# Changing a nanobody against acetolactate synthase

The target is acetolactate synthase from Rhodobacterales, possibly a single domain of it: MARAGEGRLRRAPARLGASLAVALASGAAAAGAQEMPAVPPALPSGQQVVPLDMALERQGDGQVWLVLRYLAPRIARETGDLGFDDVIADLDALCAGPGLVAAAQAEATGPAPDQIVVTLMDRPVPRGATDPGATLFIEAYIPGPEGCTWP

The starting binder is a nanobody (VHH): QVQLVESGGGSAQPGGSLRLSCAVSGSRRGILLMGWFRQAPGKQRELVARIITIGGTINYADSVKGRFTISRDNGWNTVYLQSNSLKPEDSAVYYCNVGRNFSLDNEEGNYWGQGTQVTVSS

A model of the two together, with the target as the first chain:
């Protein structure tokens, strides 16, 4: 007979399984930094960013988003020197380069992504989480023959 | 600059419904948050519903869970609030809000509409 553990359910913070589960039962679906296409050698702002991960995520409306996430310490509000206007072109470049490459790779094995979402973070923030101390800059794009266009 | 224009407010009976819309125009680059807040006379502005664009997480105030639904179009041009089962305590000015960061006290990157009045008769 099992011991009655009175709801030993400590609220472990929700493990970000949501992204990973959506990123696919199929192999290679959840991709870490090593699987990401190369970052352009020179981003327009001059910053260096560190690939974190990418994933295909289905949205509530059925859209499929290809999400690429990068660490960008220089956007931190307290210690960094780059704001959104400084990095908007970096976001564009990350979509046009590694974003489109990753979208083509995804299309080869499944449905083409409806959007590419590029995220810069000054520190890792789980998908969907809110962290008031963190800085995230994000942009969404529609991939197509003309490259990355803004929705 | 981002411009936000709310519509769909008005009067309702208890138990009724209203659908609020917010047209988003201007420089919409980098929007991280889209949502609705409300303010009744003499009270502080409070969150009603919010979408975090990365991951699509939606947060609702406890007082509206199960009754209100936030949504947006795929082009990020419009955010909606479907408000069902309205109660007199839902009476307030409803504001559309979009932001490029999580902080609401930042004058940069945090944009508000002019508001639309919702009045639910008692």
């Amino acid at each position: 007979m099992a011991r009655a553990g009175e709801g030993r359910l400590r609220r472990a913070p929700a493990r970000l399984g949501a992204s990973l589960a959506v990123a696919l039962a199929s192999g290679a679906a959840a991709a870490g930094a090593q699987e990401m296409p190369a970052v352009p050698p020179a981003l327009p702002s001059g910053q260096q960013v560190v690939p974190l991960d990418m994933a295909l995520e289905r949205q509530g409306d059925g859209q499929v988003w290809l999400v690429l996430r990068y660490l960008a310490p220089r956007i931190a509000r307290e210690t960094g020197d780059l704001g959104f206007d400084d990095v908007i072109a970096d976001l564009d470049a990350l979509c046009a380069g590694p974003g489109l490459v990753a979208a083509a790779q995804a299309e080869a094995t499944g449905p083409a992504p409806d959007q590419i979402v590029v995220t810069l973070m000054d520190r890792p923030v789980p998908r969907g989480a809110t962290d008031p101390g963190a800085t995230l800059f994000i942009e969404a794009y529609i991939p197509g023959p003309e490259g990355c266009t803004w929705p | 600059q981002v411009q936000l224009v709310e519509s769909g407010g008005g009067s309702a009976q208890p138990g009724g419904s209203l659908r609020l819309s917010c047209a988003v125009s201007g420089s919409r680059r980098g929007i991280l948050l889209m949502g609705w807040f409300r303010q009744a006379p003499g009270k502080q502005r409070e969150l009603v519903a919010r979408i975090i664009t990365i991951g699509g997480t939606i947060n609702y105030a406890d007082s509206v869970k199960g009754r209100f639904t936030i949504s947006r179009d795929n082009g990020w041009n419009t955010v909606y609030l479907q408000s069902n089962s309205l109660k007199p305590e839902d009476s307030a000015v409803y504001y559309c809000n979009v932001g490029r960061n999580f902080s609401l006290d930042n004058e940069e990157g945090n944009y508000w509409g002019q508001g639309t009045q919702v009045t639910v008769s008692s």

The site on the target combines strand residues, including W65, V117 and L136 to Y141, with helical F84, I88 and D92. Loops contribute R77, W150 and much of the stretch from R127 to T135.

Every structure and outcome here is a prediction, with no experimental affinity measurement behind it. Numbering runs sequentially along each chain and follows no antibody scheme. Each candidate is made from, and compared with, the best design so far, called the reference. The first reference is the starting nanobody, which has no reliable placement on the target.

## I to P at position 31 and R to P at position 100

What happens when prolines enter CDR1 and CDR3 together?

The candidate ranks lower. Proline restricts the backbone and removes a hydrogen-bond donor, which might disturb either loop, but neither design is placed well enough for contacts to explain the result.

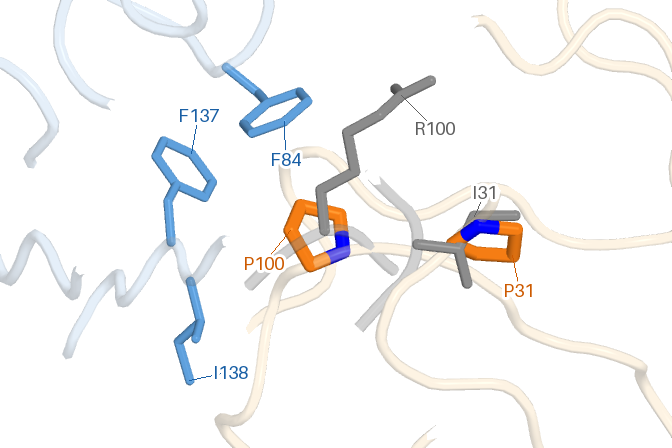
I to P at position 31 and R to P at position 100, with old side chains gray, new ones orange, and target F84, F137 and I138 blue. In every panel, a dashed line is a polar contact in that particular model; the description keeps to bonds found in a majority of the models.

## I to S at position 52

How does a small, polar side chain fare in CDR2?

Predicted affinity decreases. Serine gives up most of isoleucine's nonpolar surface, though without a dependable pose for either design, no particular lost contact can be named.

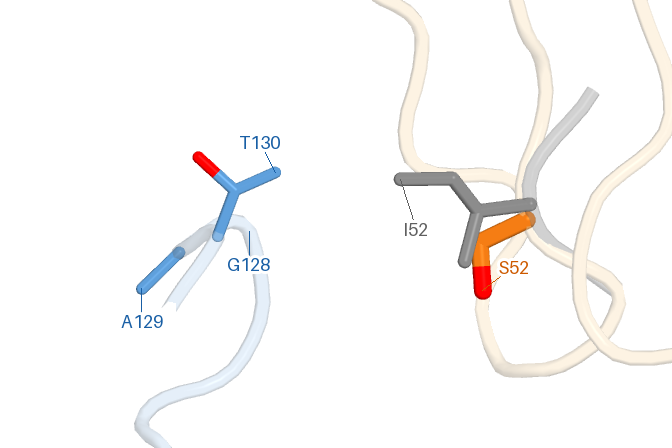
I to S at position 52, with target G128, A129 and T130.

## R to S at position 29 and G to D at position 55

What follows from removing a positive charge in CDR1 and adding a negative one in CDR2?

The pair is expected to hurt. The binding geometry is uncertain before and after, and the two effects cannot be separated.

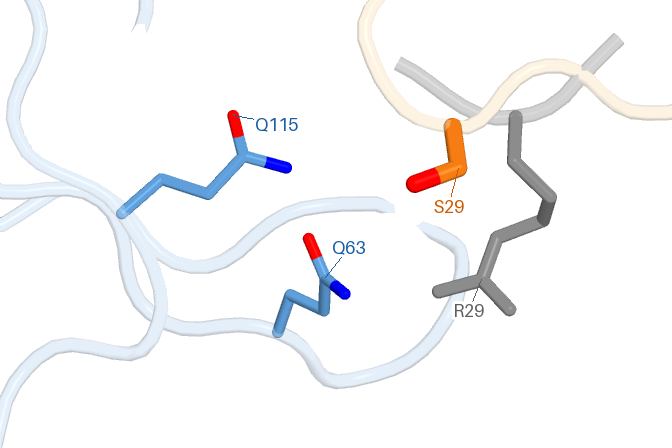
R to S at position 29 in an overlay, with target Q63 and Q115.

## R to Q at position 29 and G to D at position 55

What if the longer glutamine accompanies that same aspartate?

This candidate also comes out behind the reference in the prediction, again without a settled pose. Both pairs remove binder R29 and add D55, so either shared feature could be responsible.

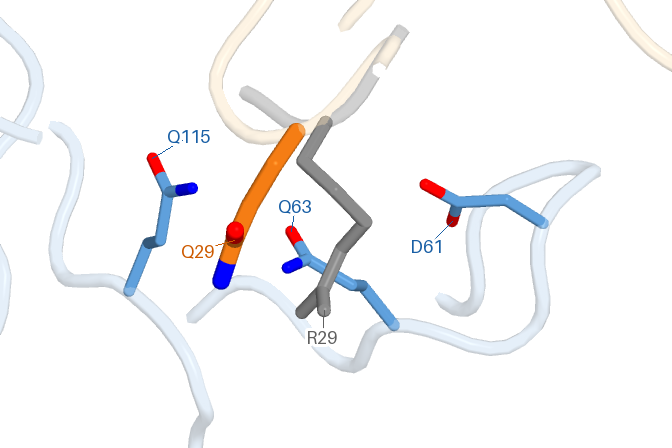
R to Q at position 29 in an overlay, with target D61, Q63 and Q115.

## R to P at position 100

What does the CDR3 proline do by itself?

The modelled interaction gets weaker. This change is therefore unfavorable even without P31, although the uncertain poses leave open whether losing arginine or constraining the loop matters more.

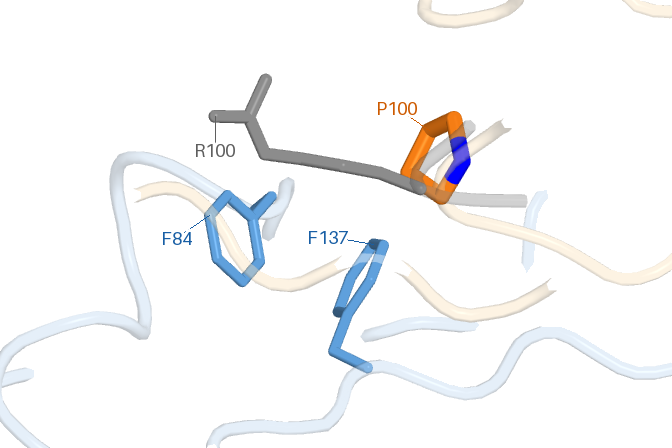
R to P at position 100, with target F84 and F137.

## R to Y at position 29

How does an aromatic ring compare with arginine in CDR1?

Tyrosine ranks lower. Because this change comes alone, it suggests that arginine's charge or flexible reach is useful here, but neither design offers trustworthy contacts to confirm that.

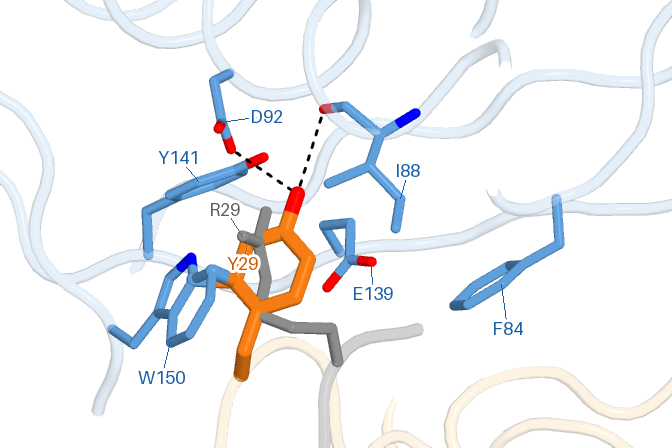
R to Y at position 29, with target F84, D92, E139 and W150.

## G to F at position 30 and F to V at position 102

What happens when CDR1 gains a ring and CDR3 gives one up?

Predicted affinity decreases. Lost glycine flexibility and reduced CDR3 bulk are both plausible causes, and with the nanobody's placement still unresolved, contacts cannot decide between them.

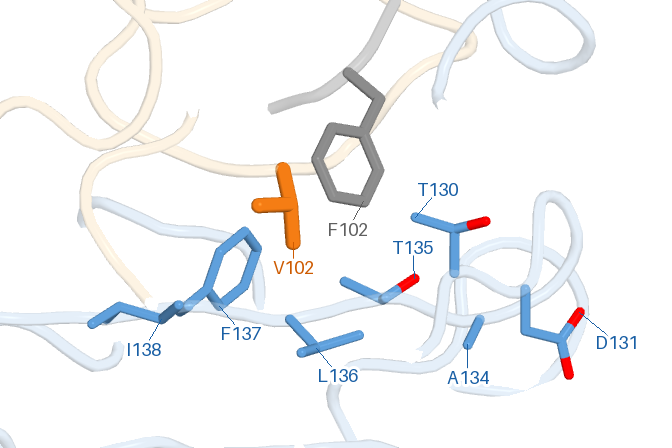
F to V at position 102, with target T130, D131, A134 and L136.

## R to F at position 29 and F to K at position 102

Suppose CDR1 trades a positive charge for a ring while CDR3 does the reverse: how does the design fare?

It comes out behind in the prediction, with no reliable pose to explain why. Every replacement of binder R29 so far has ranked lower, although only tyrosine has been tested alone.

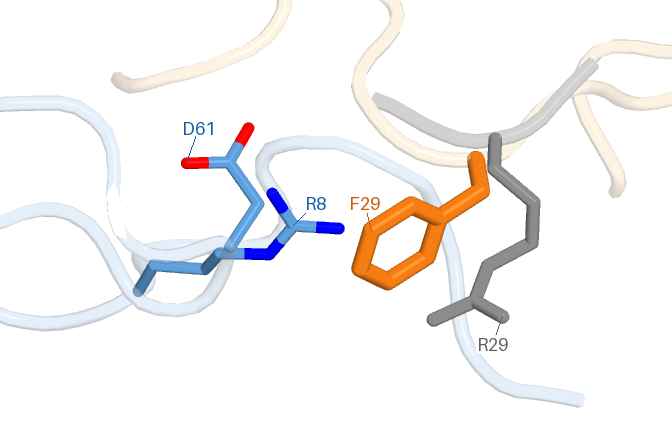
R to F at position 29 in an overlay, with target R8 and D61.

## I to L at position 54

What does moving a single side-chain branch in CDR2 do?

The modelled interaction gets stronger, and this candidate becomes the reference. Where the I54 design has no clear placement, this one settles onto the target. Binder L54 rests against target W65, V117, I138, E139 and A140, and makes a backbone hydrogen bond to target R127.

Isoleucine and leucine are equal in size and similarly hydrophobic, but leucine branches one carbon farther from the backbone. That shape probably fits this largely nonpolar patch better, or lets CDR2 adopt a more suitable conformation.

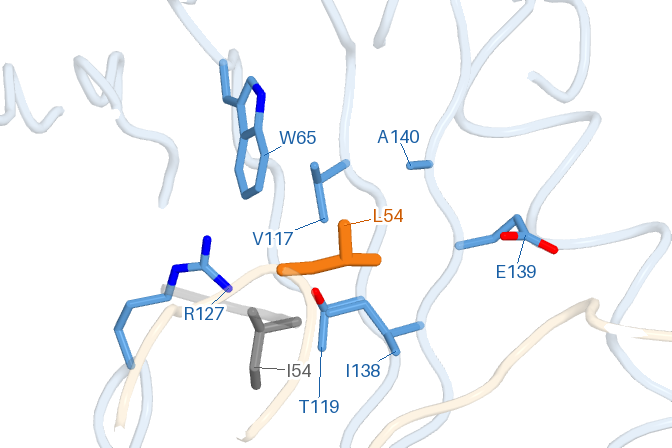
I to L at position 54, with target W65, V117, R127 and I138 to A140.

## G to N at position 30

With L54 in place, what is the effect of giving this CDR1 glycine a polar side chain?

The candidate ranks far lower. In the reference, binder G30 makes a backbone hydrogen bond to target E139; with asparagine, the nanobody no longer has a dependable pose. Glycine may allow a close approach or a backbone turn that larger residues resist, which would also fit the earlier pair containing F30.

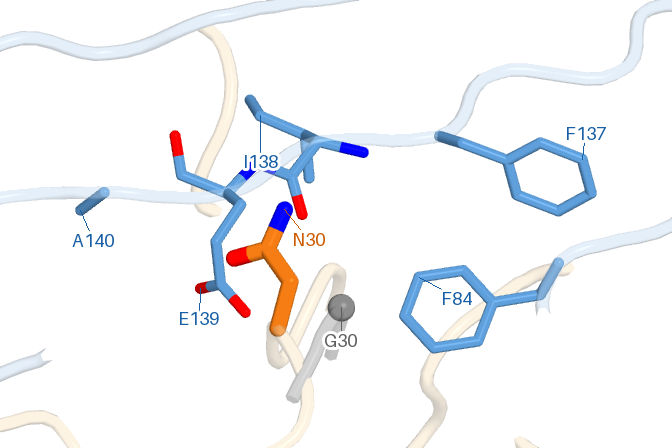
G to N at position 30 in an overlay, with target F84 and F137 to A140.

## R to S at position 29 and L to I at position 54

What happens if serine enters CDR1 as isoleucine returns to CDR2?

Predicted affinity decreases sharply, and the placement becomes uncertain. In the reference, binder R29 forms salt bridges with target D92 and E139, hydrogen-bonds to Y141, and lies against F84, I88, E139 and W150. Arginine suits such surroundings because its long stem covers nonpolar surface while its charged tip reaches the acids. Serine has neither the length nor the charge.

Still, the loss cannot be assigned to serine alone. Restoring I54 undoes the change that brought packing against target W65 and V117, and that reversal could by itself explain the missing pose.

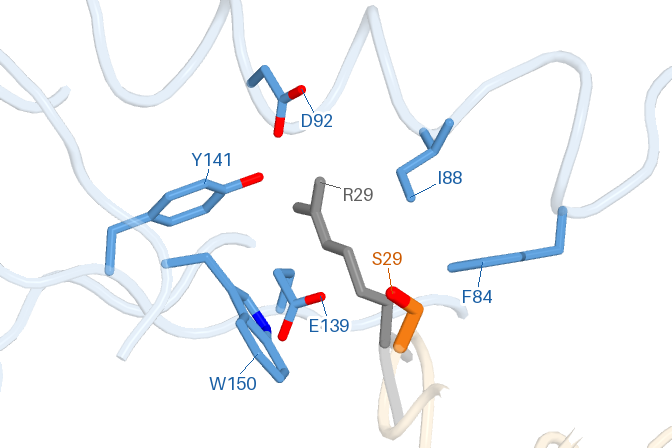
R to S at position 29 in an overlay, with target F84, I88, D92, E139, Y141 and W150.

## I to S at position 52, alongside L54

How does this serine fare in the present reference?

It is expected to hurt badly. Binder I52 sits against A129 and T130 in a target loop, whereas the serine candidate cannot be placed with confidence. Serine ranks lower in both backgrounds, suggesting that nonpolar bulk here helps hold CDR2 against that loop.

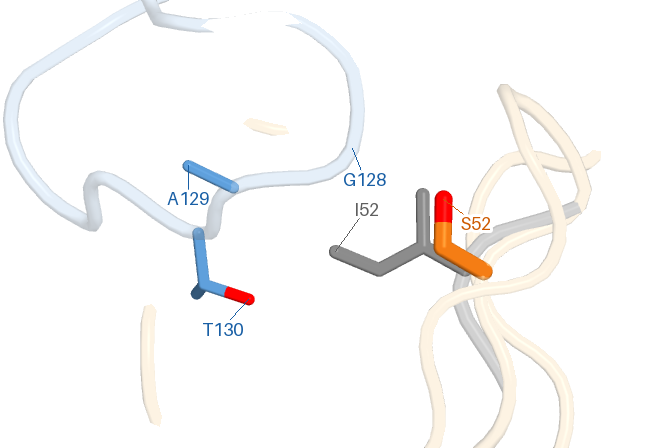
I to S at position 52 in an overlay, with target G128, A129 and T130.

## F to I at position 102 and S to D at position 103

What comes of putting a branched side chain and an acid next to each other in CDR3?

The modelled interaction gets much weaker. In the reference, binder F102 lies across target T130, D131, P132 and L136, while binder S103 only grazes target R77. The candidate has no convincing pose, so there is no evidence that D103 pairs with that arginine.

A broad ring may cover this surface better than isoleucine can. The earlier candidates with V102 and K102 agree, but all three carry a second change, so the preference for phenylalanine remains an inference.

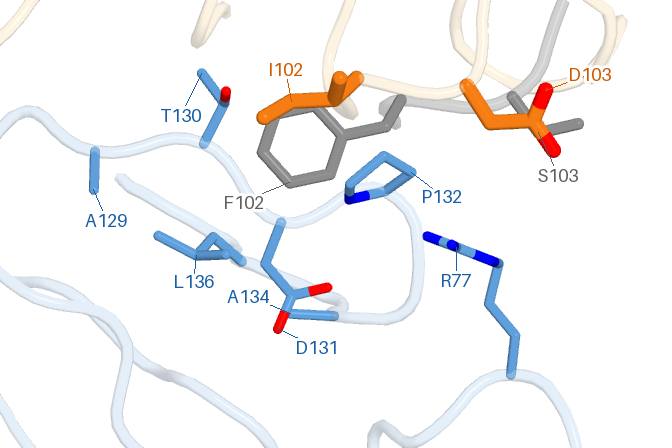
F to I at position 102 and S to D at position 103, with target R77, T130, D131, P132 and L136.

## R to T at position 28 and N to D at position 106

How does the design respond to one less arginine in CDR1 and one more acid in CDR3?

It comes out ahead in the prediction, and both changes pass into the reference. Binder R28 leans on target W150, which T28 only brushes, and neither N106 nor D106 holds a consistent target contact at this stage. These contacts do not explain the gain. The more negative overall charge or altered loop preferences might contribute, but neither change is isolated.

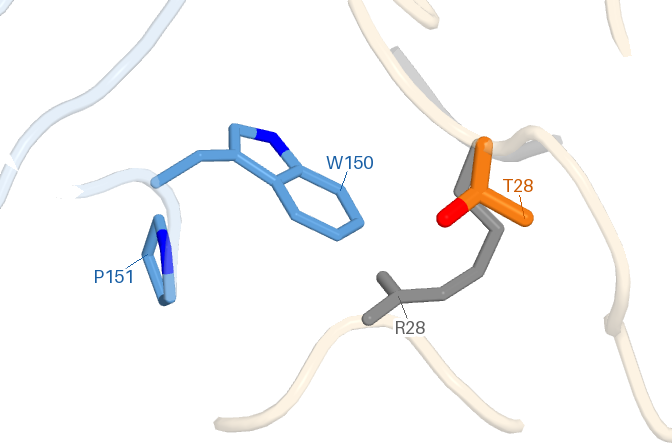
R to T at position 28, with target W150 and P151.

## G to A at position 99 and G to Y at position 109

What happens when two CDR3 glycines acquire side chains?

Predicted affinity increases, and both changes are kept. Neither glycine touches the target consistently, and nor does A99. Binder Y109, however, packs against target F84 and F137 and hydrogen-bonds to the backbone of F84.

Tyrosine offers both a ring for aromatic neighbors and a hydroxyl that can bond to backbone, making it the likelier source of the gain. Alanine could also help by restraining the loop, and this pair does not separate their contributions.

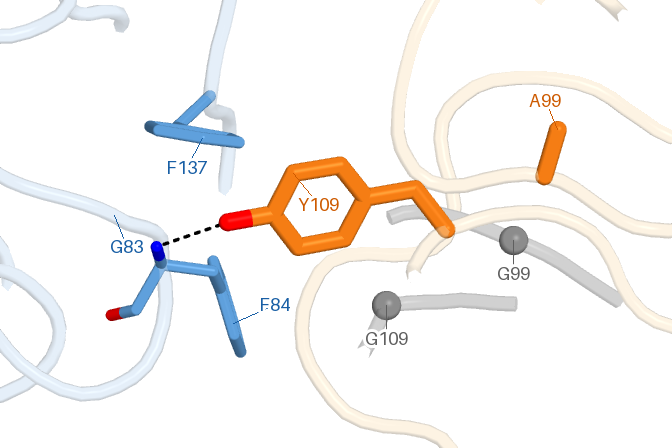
G to Y at position 109 and G to A at position 99, with target G83, F84 and F137.

## The resulting design and what the target favors

The best design overall is: QVQLVESGGGSAQPGGSLRLSCAVSGSTRGILLMGWFRQAPGKQRELVARIITLGGTINYADSVKGRFTISRDNGWNTVYLQSNSLKPEDSAVYYCNVARNFSLDDEEYNYWGQGTQVTVSS

It carries R to T at position 28, I to L at position 54, G to A at position 99, N to D at position 106 and G to Y at position 109. It ranks far higher than the start, and its interface is predicted with moderate confidence. In this complex, binder D106 forms a salt bridge with target R77, a contact that is not steady when the aspartate first appears.

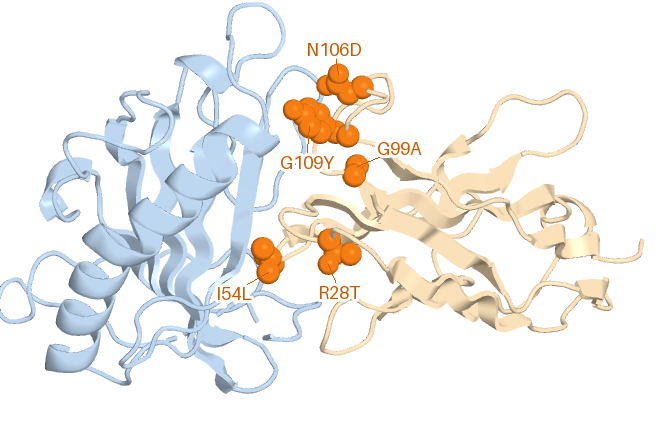
The whole final complex, with the target pale blue, the binder pale orange and side chains that differ from the start as orange spheres.

In CDR2, the predictions favor leucine at position 54 against the target patch around W65, V117 and I138, and nonpolar isoleucine at position 52 against target A129 and T130. Single changes support both preferences. In CDR1, they favor a long, positive arginine at position 29 to reach target D92 and E139, followed by glycine at position 30 for the backbone bond to E139.

In CDR3, where much of the evidence comes from paired changes, they favor aromatic residues: F102 against the target's T130 loop and L136, and Y109 against target F84 and F137. Binder R100 also rests on F84, while polar N101 and acidic D106 engage target R77.

The predictions argue against proline at position 100, serine at 52, added bulk at 30, and giving up the arginine at 29 or, less certainly, the ring at 102. They also disfavor isoleucine at position 54, where hydrophobic character appears to need leucine's shape to go with it.